Scientist: A leucine in the middle of the site is ringed by side chains from both helices of our 64-residue minibinder. It belongs to the target, a bacterial DUF4157 domain-containing protein.

The target sequence is: MSPQAFEALLPLACAWAEEQEQLILARGVRLTEAQMADALRIGIAFSDRVRLMKTDQIPLPKHPELRSVAQETGLLSPDTVGLTVRYGIYIHSTAWGARQLVVHELVHVRQYEQLGGFDAFLRKYLGECVTIGYPHAPLEQEAHVIAAKICP

The starting binder is: NNLPEYTKEEFLDLIEEFRKYVRKFEELERKGKMTPEQRKEYTEYLIKFKERAEEYRKALLAAQ

Computed backbone of the complex, before any changes:
């Protein structure tokens, strides 16, 4: 799918993410004291808004076109164990205690804040995934590097 | 999702139209057969679709 077609889908992706965030904020848990320390070290401005939700399955968008995009870009797969949507974070139950994964997802919260909004974050992140590829996207690499640095 | 049923049906029709347009024009592009007029048509469609999708997103937020 071309970058222009992905751009046209951004409002739908944002709507889905907003719906997921609301679920996580309503049903998730606050950061532990240790996780909060990591969030503050990362530099999240509104770290008290973050919620984690344990799940046995990271949700896929129900709209077929959004699901196809998420799978084609590699952002969402059956192997996905963490997903950040604004201030909400899903963590797969098998990885619930994995500090490095949680820090990785918290970096995406920081990136969302720095880019001035979730629309701007998704545009940049999806654009990187479409043009460069998911594991090599600069935003994804930043999260990986910071998580490895914080979790020696 | 608590949108009125007619709004959901209208939006599903838009999604199906999007899939058809993207399949058609990206196949033309892959084969090197897209004319400049077809590129303009595709670009204008994508812009209008994004506008319609933003209206849908705003309606979802207003229904909360």

Colleague: That is target Leu12, which meets binder Phe11 and Ile15 from helix 1, and Phe49 and Ala53 from helix 2. However plausible, all these structures and binding effects are predictions, not measurements.

Scientist: Taking the best design so far as the parent sequence, what does L61A do near the end of helix 2?

Colleague: It ranks about the same, so the parent sequence stays. Alanine loses the leucine's contact with target Glu18, and binder Phe11 leaves target His63, apparently at little cost.

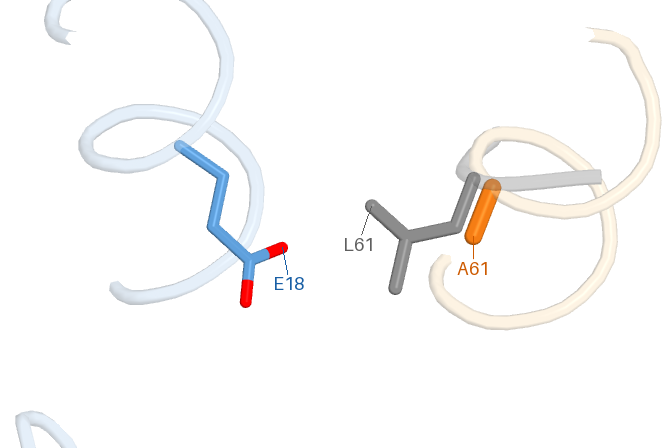
L61A is shown with the old side chain gray, the new one orange and target Glu18 blue. In every panel, a dashed line is a polar contact in that particular model; the text follows the consensus of the predictions, so the two can differ.

Scientist: What about F11Y with E26I, in helix 1?

Colleague: That variant ranks far worse, with no reliable placement on the target. Tyrosine adds a hydroxyl where Phe11 meets target Leu12 and His63, while isoleucine cannot make Glu26's hydrogen bonds to target Ser2. Either could be responsible.

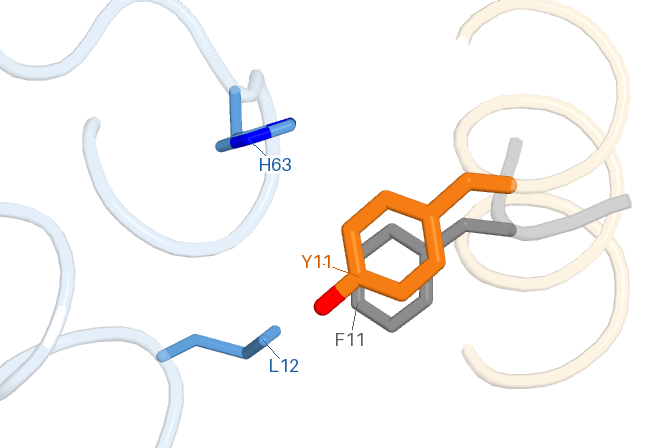
F11Y is overlaid on the parent pose beside target Leu12 and His63.

Scientist: And F18V with A53I, one in each helix?

Colleague: The calculation strongly disfavors them and finds no convincing complex. Valine shortens the side chain reaching target Leu9 and Glu65, and isoleucine may crowd target Pro11 and Leu12, where Ala53 nestles.

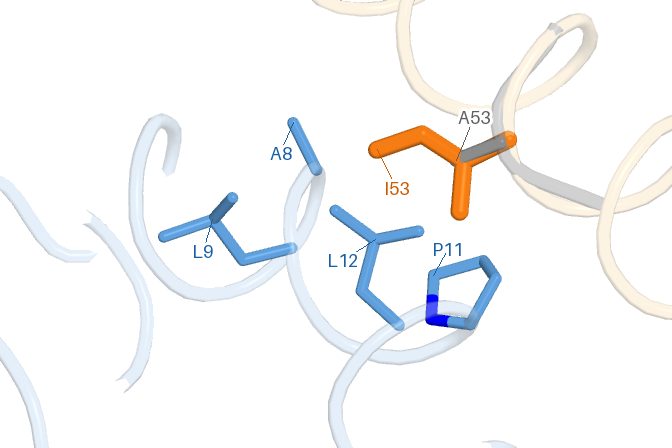
A53I is laid onto the parent pose near target Pro11 and Leu12.

Scientist: Suppose F18A comes with K50L?

Colleague: Binding is much less likely, by the model, and the orientation is uncertain. Alanine removes the Phe18 ring, and leucine cannot keep Lys50's salt bridge to target Glu7.

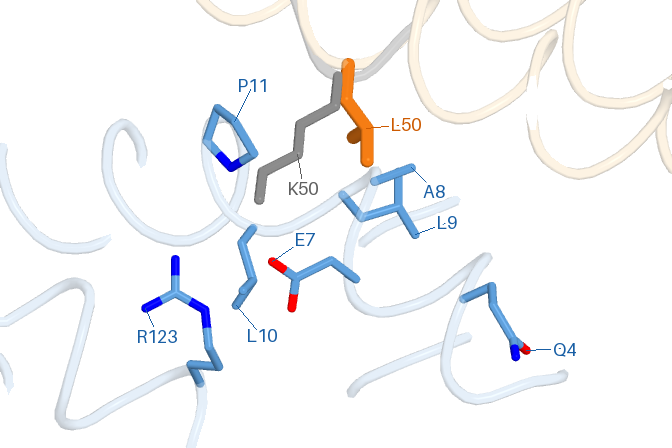
K50L appears on the parent pose with target Glu7, Ala8, Pro11 and Arg123.

Scientist: How does P4K fare, in the binder's opening loop?

Colleague: Its rank is essentially unchanged, and it isn't kept. Neither proline nor lysine holds a lasting contact with the target.

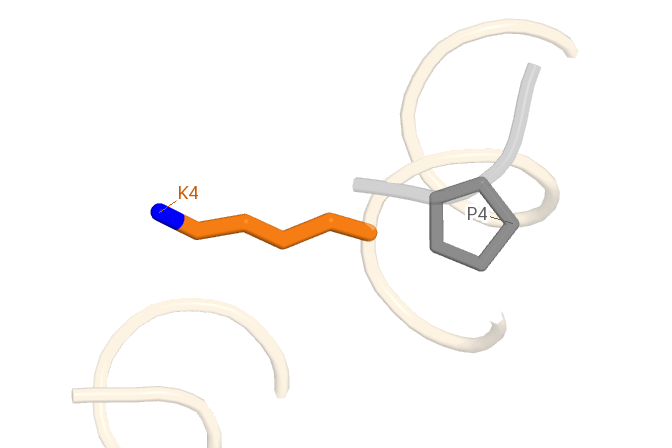
P4K is shown with no target residue close enough to draw.

Scientist: What happens with F11M, in helix 1?

Colleague: It is favored by the calculation and joins the parent sequence. Methionine keeps the contact with target Leu12 but gives up His63. Its flexible chain may fit the leucine better than a rigid ring, though the contacts alone don't explain the gain.

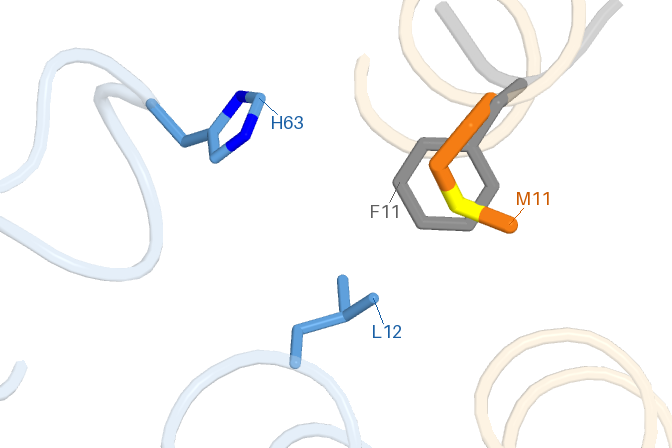
F11M is shown beside target Leu12 and His63.

Scientist: A turn further along, what of I15L with E16S?

Colleague: This variant ranks better, and both mutations carry forward. Leu15 retains isoleucine's contacts with target Leu12 and His63 and also reaches Glu65. Ser16 grazes that glutamate, whereas Glu16 has no steady partner. Removing a nearby negative charge may help, but neither mutation is isolated.

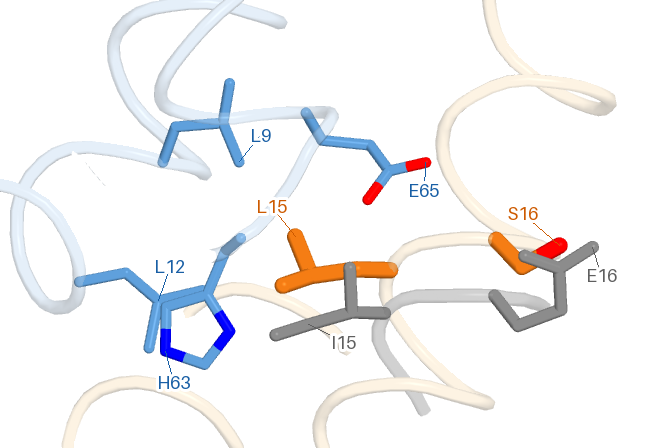
I15L and E16S are shown with target Leu12, His63 and Glu65.

Scientist: Then M11Y with L15H?

Colleague: The expected result is a much weaker binder, without a dependable pose. Both parent side chains lie against target Leu12, so polar rings probably suit this greasy patch poorly.

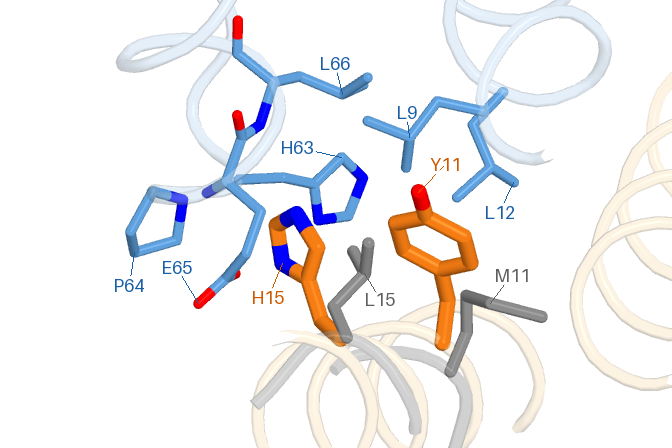
M11Y and L15H are overlaid on the parent pose near target Leu12, His63 and Glu65.

Scientist: In helix 2, how do E54Y and Y56F compare?

Colleague: They rank far worse. Binder position 54 still touches target Pro11, and position 56 still touches target Leu12, so the contacts leave the drop unexplained.

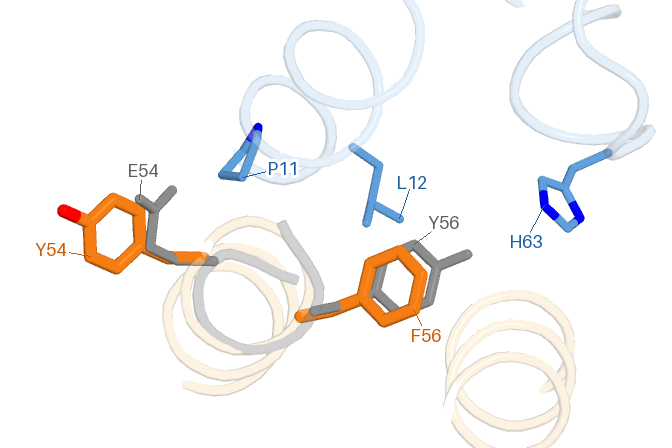
E54Y and Y56F are shown with target Pro11 and Leu12.

Scientist: And Y42F with A53K, in the same helix?

Colleague: That pair is heavily disfavored, and the model cannot place it with confidence. Tyr42 only brushes target Ser2 and Ala5, so I suspect the long, charged lysine, which replaces a methyl group against target Pro11 and Leu12.

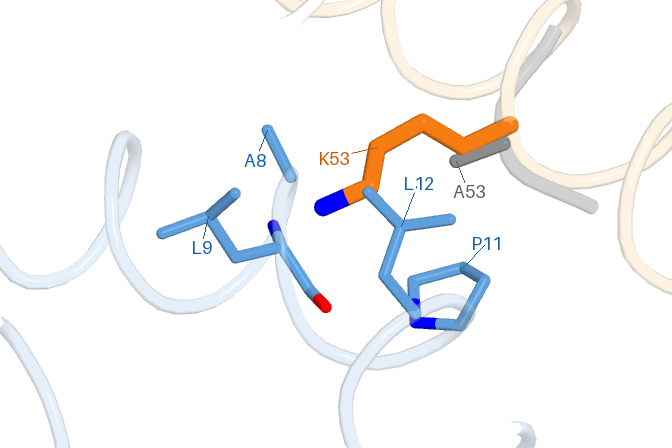
A53K is superimposed on the parent pose by target Pro11 and Leu12.

Scientist: What about N1Y and L61Y, at opposite ends of the binder?

Colleague: Together they rank far worse. Tyr1 loses the asparagine's hydrogen bond to target Glu19, while Tyr61 keeps the contact with target Glu18 and adds a hydrogen bond. That trade doesn't readily explain so large a fall.

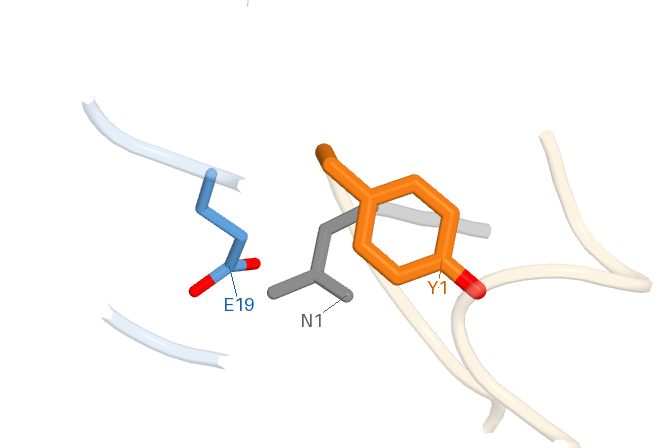
N1Y is shown with target Glu19.

Scientist: How about Y42T with A53Y?

Colleague: By the model, this variant is far less likely to bind, and no clear arrangement emerges. Threonine replaces a ring at the interface's edge, while tyrosine probably overfills Ala53's space against target Pro11 and Leu12.

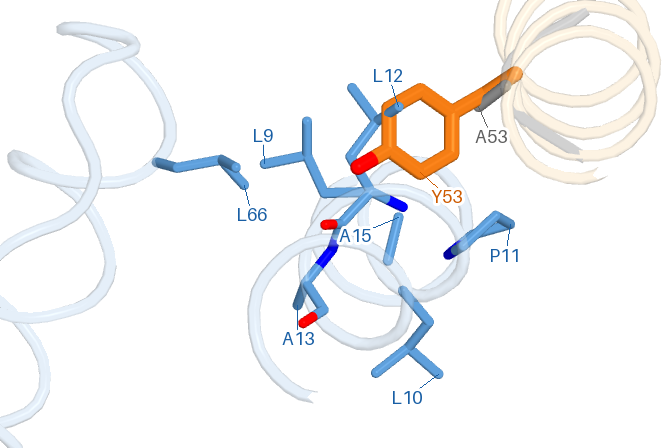
A53Y is laid onto the parent pose among target Pro11, Leu12 and Ala15.

Scientist: What do K50Y and E54L do, a turn apart?

Colleague: The calculation strongly disfavors them, leaving the docking unresolved. Both parent residues rest on target Pro11, and Lys50 pairs with target Glu7. Losing that charge pair may outweigh any relief of repulsion from nearby target Arg123.

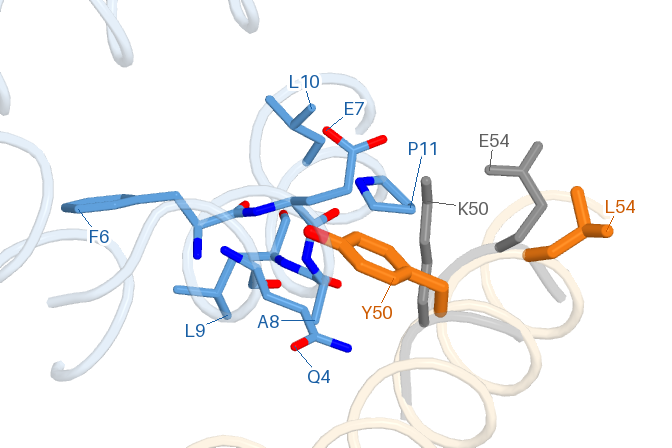
K50Y and E54L appear on the parent pose with target Glu7, Ala8 and Pro11.

Scientist: And S16A with F49Y?

Colleague: Much weaker binding is expected, with no trustworthy pose. Ser16 hardly meets the target, but Phe49 sits on target Ala8, Leu9 and Leu12. An added hydroxyl there may be buried without a partner.

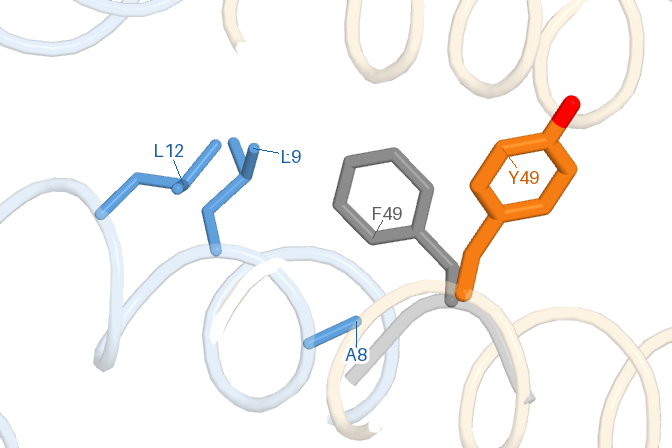
F49Y is overlaid on the parent pose beside target Ala8, Leu9 and Leu12.

Scientist: Back in helix 1, what about S16R with R19F?

Colleague: The calculation favors this variant, which becomes the parent sequence. Arg19 lies against only target Glu65, whereas Phe19 also reaches Met1, Leu9, His63, Leu66 and Val69. Position 16 shifts its glancing contact from target Glu65 to His63. Binder Leu15 gains target Leu66, and binder Arg23 forms a salt bridge with Glu65. Covering a largely hydrophobic patch with the ring plausibly helps, though the mutations come together.

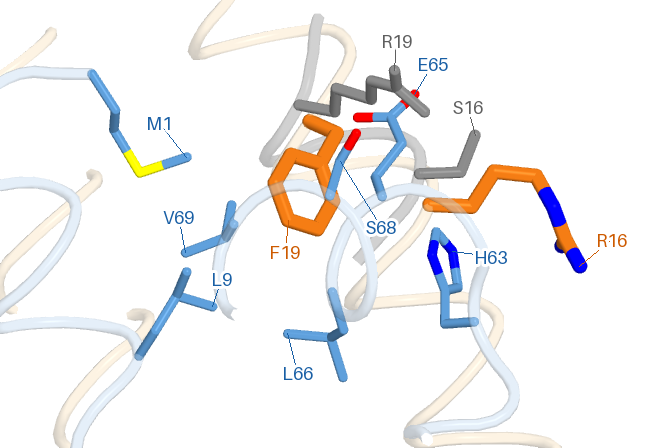
S16R and R19F are shown with target Met1, Leu9, His63, Glu65, Leu66 and Val69.

Scientist: What follows from F19Y with E54D?

Colleague: A far worse rank. Tyr19 retains only target Met1 and Glu65, and binder Arg23 loses its salt bridge. Asp54 still meets target Pro11, which suggests, without proving, that the hydroxyl is the problem.

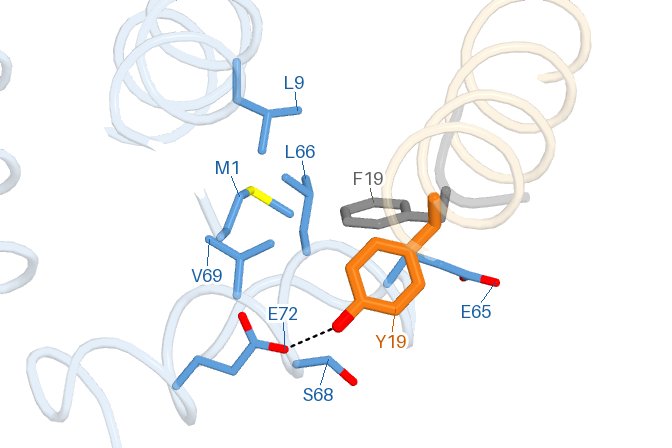
F19Y is shown with target Met1, Leu9, Glu65, Leu66 and Val69.

Scientist: And L12Y with L15I, in the binder's first helix?

Colleague: That is expected to be a stronger binder, and both mutations are kept. The binder's own Leu12 only skims target His63, but Tyr12 lies against His63 and Pro64, with a backbone hydrogen bond to His63. Position 15 returns to isoleucine and still touches target Leu12, His63 and Leu66, while binder Leu60 loses target Glu19. The added contact with the histidine's loop may account for the gain.

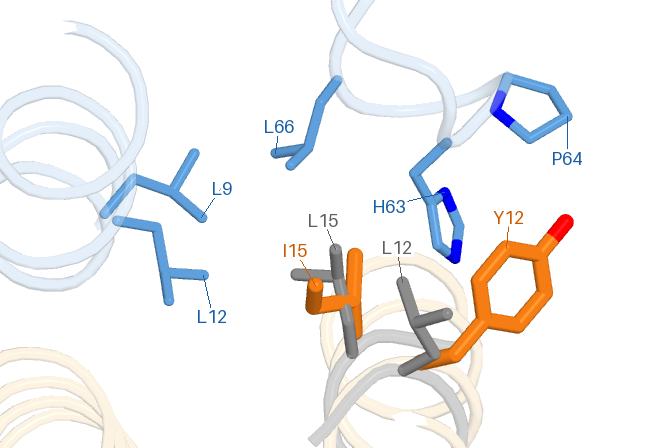
L12Y and L15I are shown with target Leu12, His63, Pro64 and Leu66.

Scientist: How do A53V and Y56I fare in helix 2?

Colleague: They make binding far less likely, by the model, with no settled pose. Both parent residues touch target Leu12. Even valine may be too large at 53, or isoleucine may substitute poorly for the ring at 56.

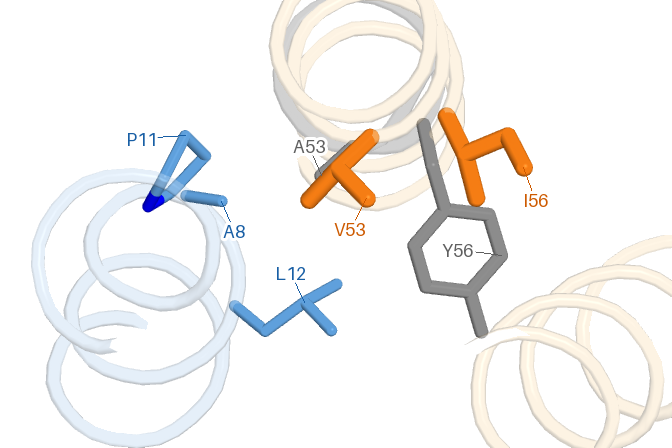
A53V and Y56I are superimposed on the parent pose near target Ala8, Pro11 and Leu12.

Scientist: What about I15Y with Y42Q?

Colleague: This variant ranks far worse and cannot be positioned reliably. Tyrosine may be too bulky where Ile15 fits among target Leu12, His63 and Leu66, though replacing Tyr42 beside target Ser2 and Ala5 could contribute.

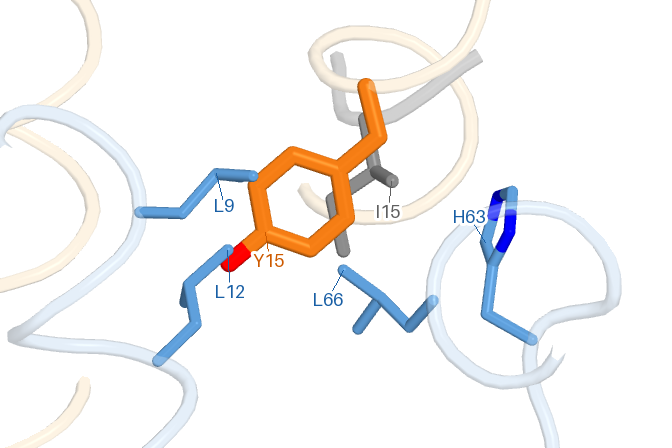
I15Y appears on the parent pose with target Leu12, His63 and Leu66.

Scientist: Which design is best overall?

Colleague: The one carrying F11M, L12Y, E16R and R19F relative to the start. It ranks far better than the starting binder, and its interface is predicted with confidence.

Its sequence is: NNLPEYTKEEMYDLIREFFKYVRKFEELERKGKMTPEQRKEYTEYLIKFKERAEEYRKALLAAQ

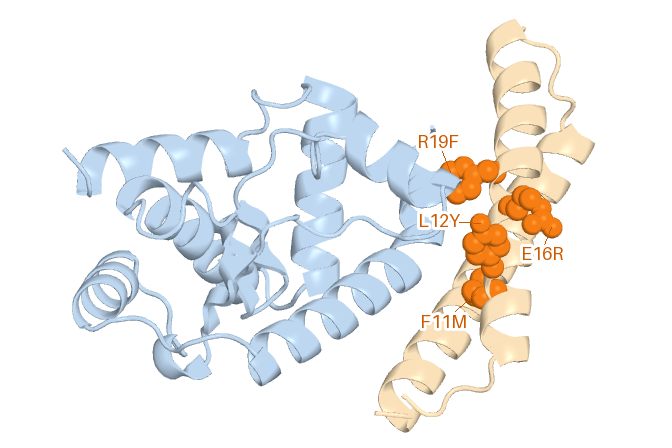
The final complex shows the target in pale blue and the binder in pale orange, with side chains that differ from the start as orange spheres.

Scientist: So what does this target want from a binder?

Colleague: The predictions favor a close, largely nonpolar collar around target Leu12: flexible methionine at binder position 11, isoleucine or leucine at 15, Phe49, little Ala53 and Tyr56. Alongside it, they favor binder Phe18 and Phe19 over the patch around target Leu9, and Tyr12 against target His63 and Pro64.

Polar contacts line the rim. Binder Glu26 hydrogen-bonds to target Ser2, Arg23 pairs with target Glu65, Lys50 with target Glu7, and Arg57 with target Glu18 and Asp119, though none is tested alone.

The calculation argues against enlarging binder position 53, shrinking 18, removing the charge at 50, or placing tyrosine at 11, 15, 19 or 49. Those cautions all come from paired mutations, and the best supported is to keep position 53 small.